The target is the bacterial enzyme 2-amino-4-hydroxy-6-hydroxymethyldihydropteridine pyrophosphokinase: MATVFLGLGTNLGDRAANLRTALTALSDLARIDAVSAIYETAPLYVLDQPAFLNMAVRVTTPLSPRDLLIELKALENELGRVASVRYGPRLIDLDILLYDGVVMDDSDLTIPHPRLHERRFALVPLADIAADHAHPVLGRNVADLLAALPSTDDVLPSAVTLD

The starting design is an 83-residue minibinder: MKLTEKERQTILIGFRKARRKGYSEEKAIYALALALEQYKEKGIGDTFYSAFLPILANGIPYIPVKPEYLDVVEELIKEELRR

Predicted structure:
Amino acid sequence: MATVFLGLGTNLGDRAANLRTALTALSDLARIDAVSAIYETAPLYVLDQPAFLNMAVRVTTPLSPRDLLIELKALENELGRVASVRYGPRLIDLDILLYDGVVMDDSDLTIPHPRLHERRFALVPLADIAADHAHPVLGRNVADLLAALPSTDDVLPSAVTLD
Amino acid sequence: MKLTEKERQTILIGFRKARRKGYSEEKAIYALALALEQYKEKGIGDTFYSAFLPILANGIPYIPVKPEYLDVVEELIKEELRR
């Protein structure tokens, strides 16, 4: 069994419903052990994009990294895209942030997520549930990675709940 | 035969996926048992799950499966459904 940290993000449609549906579907693939708070992430460079909701989850799964990626991609496709937009943006993004202490870099799967250490919108929710978890490449924990980034107001707690 | 906890949980994930695709309980058990035999005895797939997914996607073939694989998968599914 593996401990996996997933990032969830959505900025289109009914954002809260997208997160609820994703969590329900994830329970078919894994035991959900912890969920972070939900955060609003402001777009920094595009004025007309809606804000993201971001969260992180810790799960326990028997699936290999590759098998888990396949199922997460299937779930993204099943949840769909903005209506009437072929090849348009997905309603939900699901990312593998960390998979136990695994380090891998295949052509379409990199673990830890290659941009995790650069992204406040991933690290802030991840720190709710994994502050002390070591990054197996960088040798620092999640809390330290977050502290190393510039302090900004781009990731704020959301009033959205999933009850 | 005996299944590890990892094998048990992977089979349960596969069962839920087969049921969501509309397969009957009996056909889902058959597909899982076939994949388990192919994986353990013929070396098909990098993992049990990678052996299972093509069977589900391409249609479940009508080829014999050894009773021991059917029995262990059926027992697991019946145990799970009682919870």

The site on the target comprises Asp28, Leu29, Asp67, Ile70 and Glu71 in helices, and Met1, Pro62, Leu63 and Ser64 in loops. All structures and binding outcomes here are computed, not measured. Each variant is made from, and compared with, the best design so far, called the parent sequence. The starting design cannot be placed reliably on the target, so its contacts are unknown.

Q: Is Y49R, in binder helix 3, expected to increase affinity for the target?

A: No; a decrease is expected. With arginine replacing the aromatic ring, the binder still has no reliable placement, so contacts cannot explain the loss.

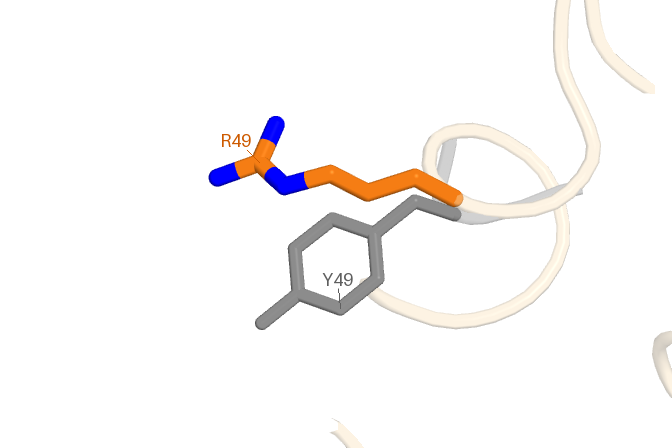
Y49R, with the old side chain gray, the new one orange and the old binder overlaid on the new pose; target residues, otherwise blue, are too distant to appear. These views use one predicted model apiece and draw its polar contacts as dashes; the text follows the consensus of the predictions, so the two can differ.

Q: Is I13L, in binder helix 1, harmful or helpful?

A: Harmful, according to the prediction. The swap only moves a branch within a hydrophobic side chain, and the binder's position remains unresolved.

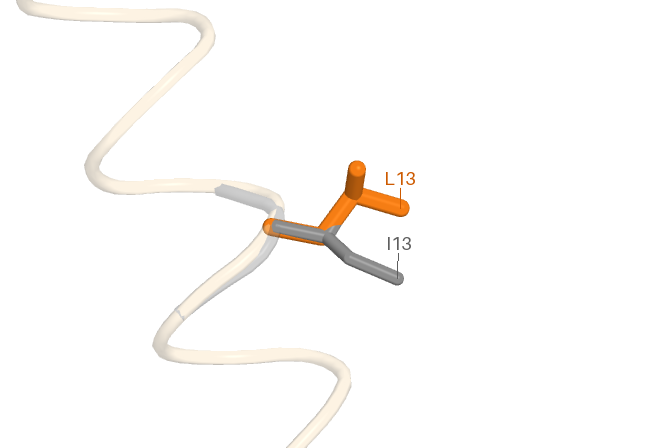
I13L, with the old binder overlaid on the new pose and no target residue in range.

Q: Is L53Q, in helix 3, likely to make the binder stickier toward the target?

A: No, it is predicted to be less sticky. Glutamine makes a hydrophobic position polar, but the modelled complex is too uncertain to show why that matters.

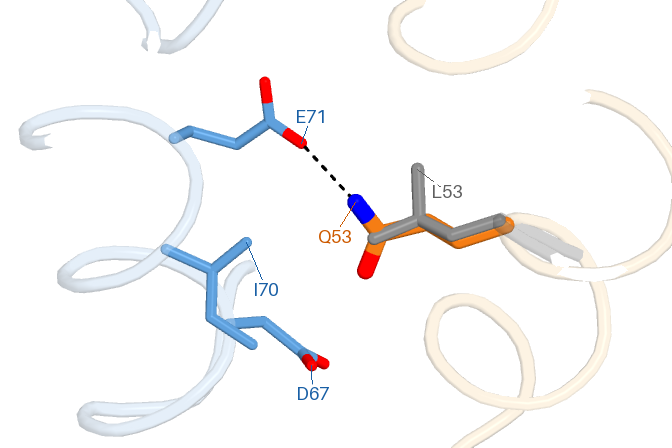
L53Q, with target Asp67, Ile70 and Glu71.

Q: What does T10Y, in helix 1, do to the binder's affinity?

A: It lowers the computed affinity. A bulky ring in place of the small threonine does not help the binder settle on a site.

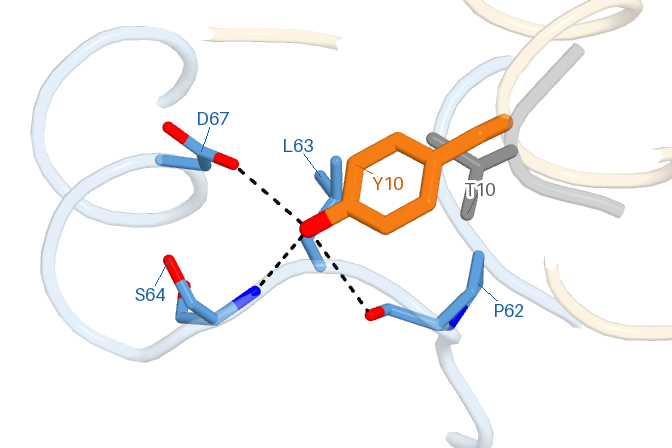
T10Y, with target Pro62, Leu63, Ser64 and Asp67.

Q: Is T47D, which puts a negative charge in a binder loop, expected to increase affinity?

A: No; a decrease is expected, again without trustworthy contacts to interpret. The starting design remains the parent sequence.

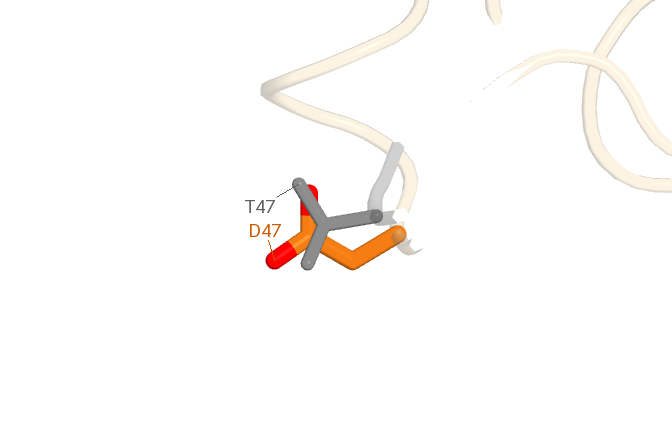
T47D, with the old binder overlaid on the new pose and no target residue nearby.

Q: Is K21L, which trades a charge for a hydrophobic side chain in binder helix 1, harmful or helpful?

A: Helpful, the prediction suggests, and Leu21 joins the parent sequence. The binder now has a defined position on the target, although Leu21 makes no consistent contact with it. The benefit may be indirect, perhaps through a steadier helix 1.

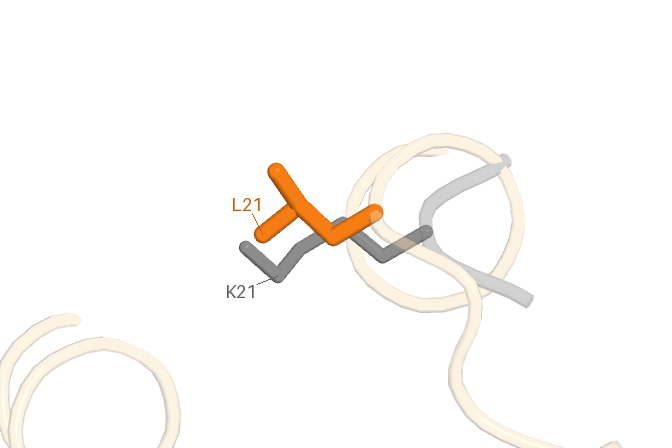
K21L, with no target residue close enough to draw.

Q: Binder Lys6 rests against target Pro62, and binder Thr47 hydrogen-bonds to target Asp67. Is K6E/T47S likely to make the binder stickier?

A: No, it is modelled as less sticky, and neither swap is kept. Glu6 still meets Pro62 and Ser47 retains the hydrogen bond, so the contacts do not explain the decline. Either the reversed charge or the missing methyl group could contribute.

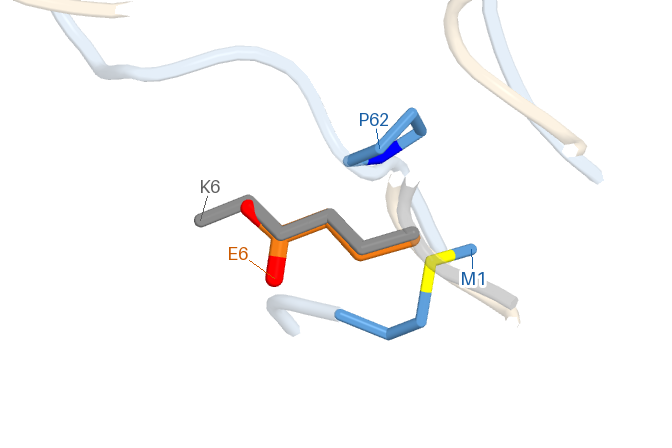
K6E, with target Met1 and Pro62.

Q: Ile60, in a binder loop, has no lasting contact with the target. What does I60G do to affinity?

A: It lowers the predicted affinity. Gly60 makes no lasting contact either, but binder Ile13 loses touch with target Leu63. A more flexible loop may shift the binder enough to disturb packing elsewhere.

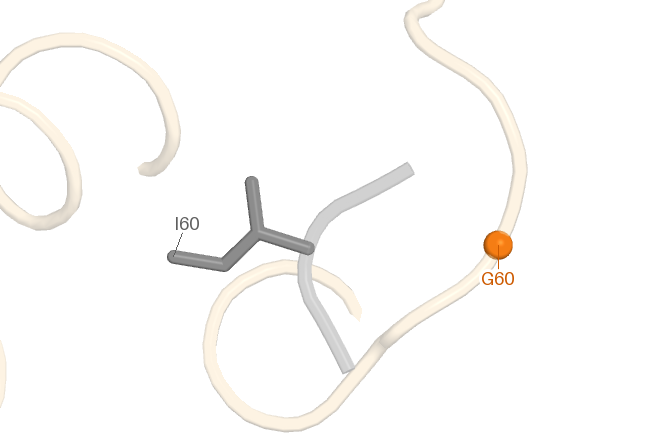
I60G, with the old binder overlaid on the new pose and no target residue in range.

Q: Arg16, in binder helix 1, lies against target Asp28 and hydrogen-bonds to its backbone. Is R16E expected to increase affinity?

A: No; a large decrease is expected, and the binder can no longer be placed reliably. Glutamate probably both forfeits the hydrogen bond and repels the negatively charged Asp28.

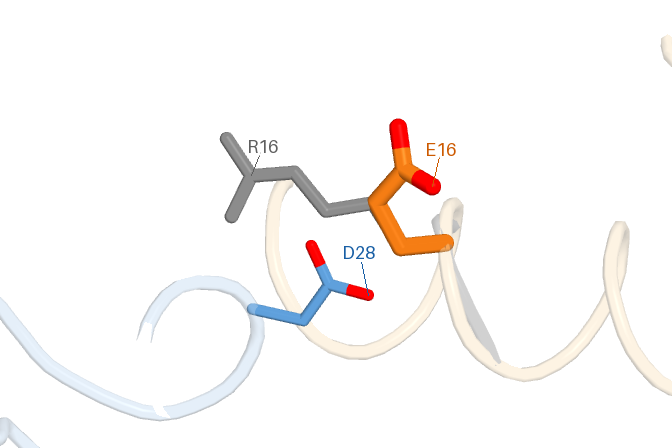
R16E overlaid on the earlier design's pose, with target Asp28.

Q: In binder helix 1, Gln9 touches target Met1 and Pro62, while Ile13 nestles against target Leu29, Pro62 and Leu63. Is Q9G/I13N harmful or helpful?

A: Very harmful, by the prediction, which leaves the binder's position uncertain. Glycine removes a side chain and tends to loosen helices, while asparagine brings a polar group to a hydrophobic patch. Either could account for the loss.

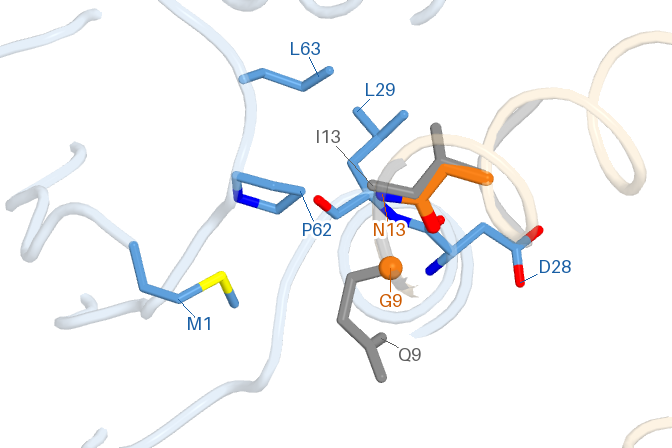
Q9G/I13N overlaid on the earlier design's pose, with target Met1, Asp28, Leu29, Pro62 and Leu63.

Q: With binder Lys6 against target Pro62 and binder Arg16 on target Asp28, is K6E/R16H likely to make the binder stickier?

A: No, it is predicted to be less sticky. Glu6 keeps Pro62 and also touches target Met1, hydrogen-bonding to its backbone, but His16 has no stable contact. Losing Asp28 with the shorter, mostly neutral histidine may outweigh that gain, though the swaps are not tested separately.

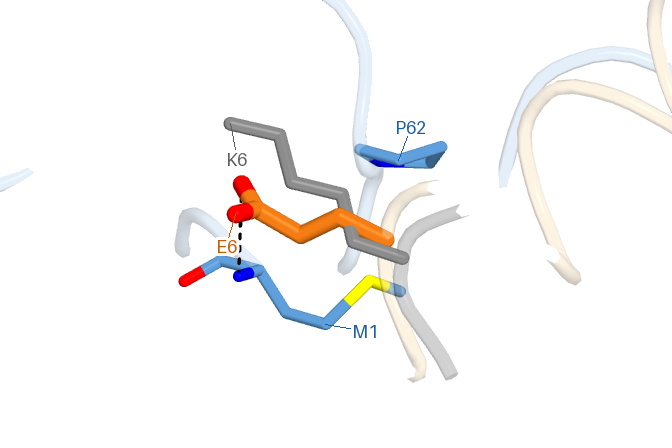
K6E, shown alongside target Met1 and Pro62.

Q: In the parent sequence carrying Leu21, binder Ile13 contacts target Leu29, Pro62 and Leu63. What does I13L do to affinity here?

A: It sharply lowers the computed affinity, and the binder loses its defined placement. Leucine matches isoleucine in size and is similarly hydrophobic, so this patch seems sensitive to shape, preferring isoleucine's branch near the backbone.

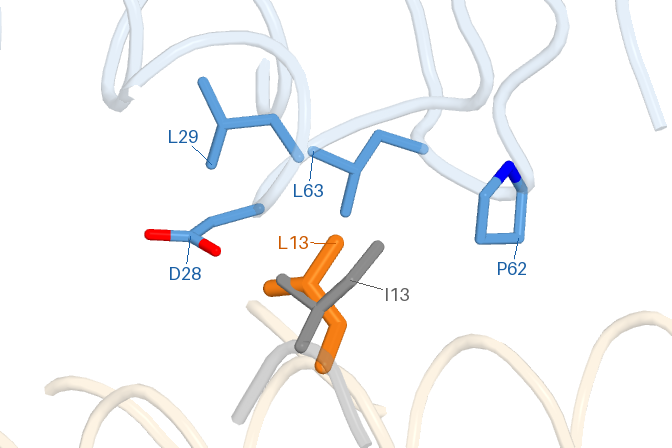
I13L, with target Asp28, Leu29, Pro62 and Leu63.

Q: Binder Lys6 still touches target Pro62, and binder Thr47 still hydrogen-bonds to target Asp67. Is K6F/T47K expected to increase affinity?

A: No; a large decrease is expected, with no dependable arrangement of the complex. Lysine complements Asp67 in charge but may be too long to replace threonine's hydroxyl, or phenylalanine may fit poorly beside Pro62. The parent sequence still carries only K21L.

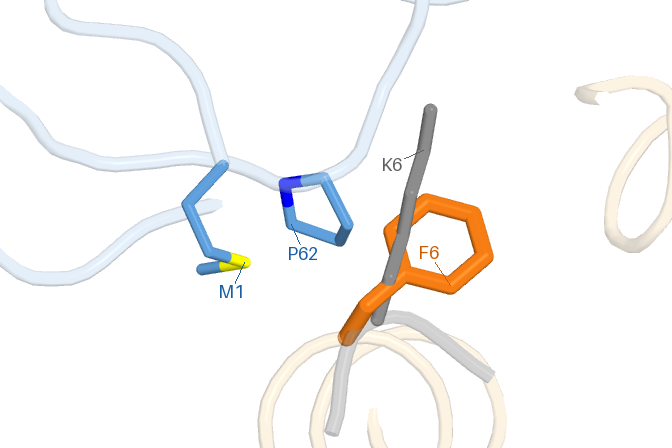
K6F, with target Met1 and Pro62.

Q: Binder Thr10 only grazes target Pro62, and binder Arg16 hydrogen-bonds to the backbone of target Asp28. Is T10I/R16K harmful or helpful?

A: Helpful, as modelled, and both swaps enter the parent sequence. Ile10 sits against Pro62, while Lys16 stays on Asp28 and forms a salt bridge in place of the backbone hydrogen bond. Hydrophobic cover for the proline ring and direct charge pairing are both plausible gains, but neither is isolated.

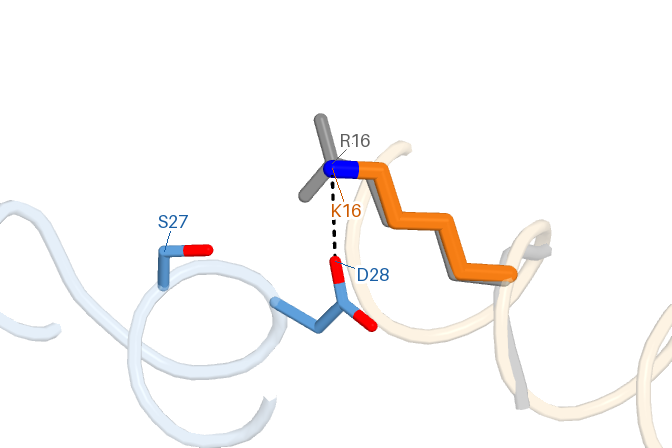
R16K, with target Ser27 and Asp28.

Q: Binder Ile13 now contacts target Leu29 and Pro62, and binder Lys16 pairs with target Asp28. Is I13V/K16Q likely to make the binder stickier?

A: No, it is predicted to be far less sticky, and its position becomes unclear. Valine may underfill the hydrophobic patch, and neutral glutamine cannot form a salt bridge. Their shares of the loss are unknown.

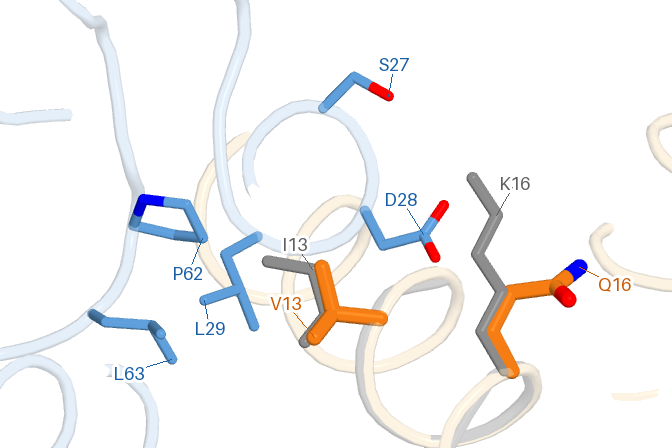
I13V/K16Q overlaid on the earlier design's pose, with target Ser27, Asp28, Leu29, Pro62 and Leu63.

Q: Pro67, in binder helix 4, makes no persistent contact with the target. What does P67K do to affinity?

A: It greatly raises the predicted affinity, and Lys67 joins the parent sequence. The lysine makes no persistent contact either, so the interface offers no direct explanation. Removing proline may benefit the binder's fold, or the added positive charge may suit an acidic site from a distance.

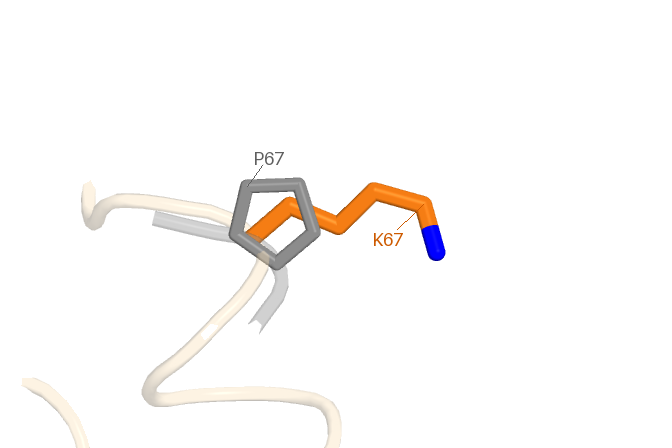
P67K, with no target residue close enough to draw.

Q: Binder Ile10 lies against target Pro62. Is I10V expected to increase affinity?

A: No; no meaningful change is expected, and the parent sequence keeps Ile10. Val10 also reaches Pro62, suggesting that isoleucine's extra carbon adds little here.

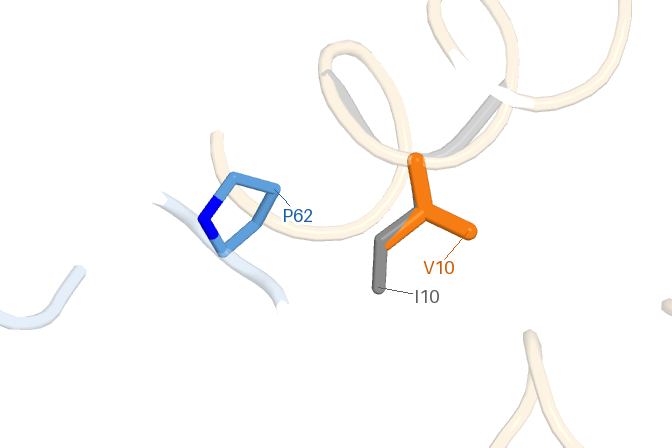
I10V, with target Pro62.

The best design overall carries T10I/R16K/K21L/P67K: MKLTEKERQIILIGFKKARRLGYSEEKAIYALALALEQYKEKGIGDTFYSAFLPILANGIPYIPVKKEYLDVVEELIKEELRR

It is predicted to bind far better than the starting design, with a confidently modelled interface.

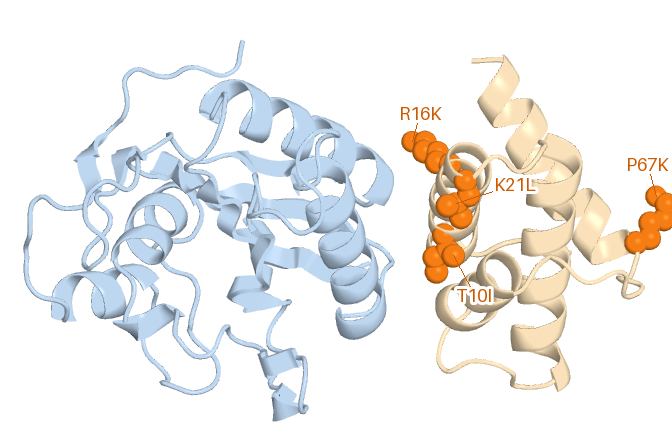
The final complex, with the target pale blue, the binder pale orange and the side chains that differ from the start as orange spheres.

Q: What does this target want from a binder?

A: The predictions favor a helix that covers target Pro62, with positive side chains for the surrounding acids. Binder Lys6, Gln9, Ile10 and Ile13 all meet that proline, with Gln9 also reaching target Met1 and Ile13 target Leu29. Position 13 appears to need isoleucine, whereas position 10 accepts isoleucine or valine. Binder Lys16 and Arg20 form salt bridges with target Asp28, and binder Lys17 with target Glu71.

Beyond helix 1, binder Thr47 hydrogen-bonds to target Asp67, and binder Leu53 rests on target Ile70. Binder Tyr49 lies across target Leu63, Asp67 and Glu71, hydrogen-bonding to the last. This suggests keeping a small hydroxyl side chain at 47, tyrosine at 49 and a hydrophobic residue at 53, although the single swaps there come from a design with no reliable placement.

The predictions also favor Leu21, Ile60 and Lys67, none of which consistently touches the target. They argue against a negative charge at 16, reshaping Ile13, glycine at 60 and, on the starting design at least, tyrosine at 10. Replacing Lys6 or Gln9, or making position 16 neutral, also looks unfavorable, though that evidence comes only from paired swaps.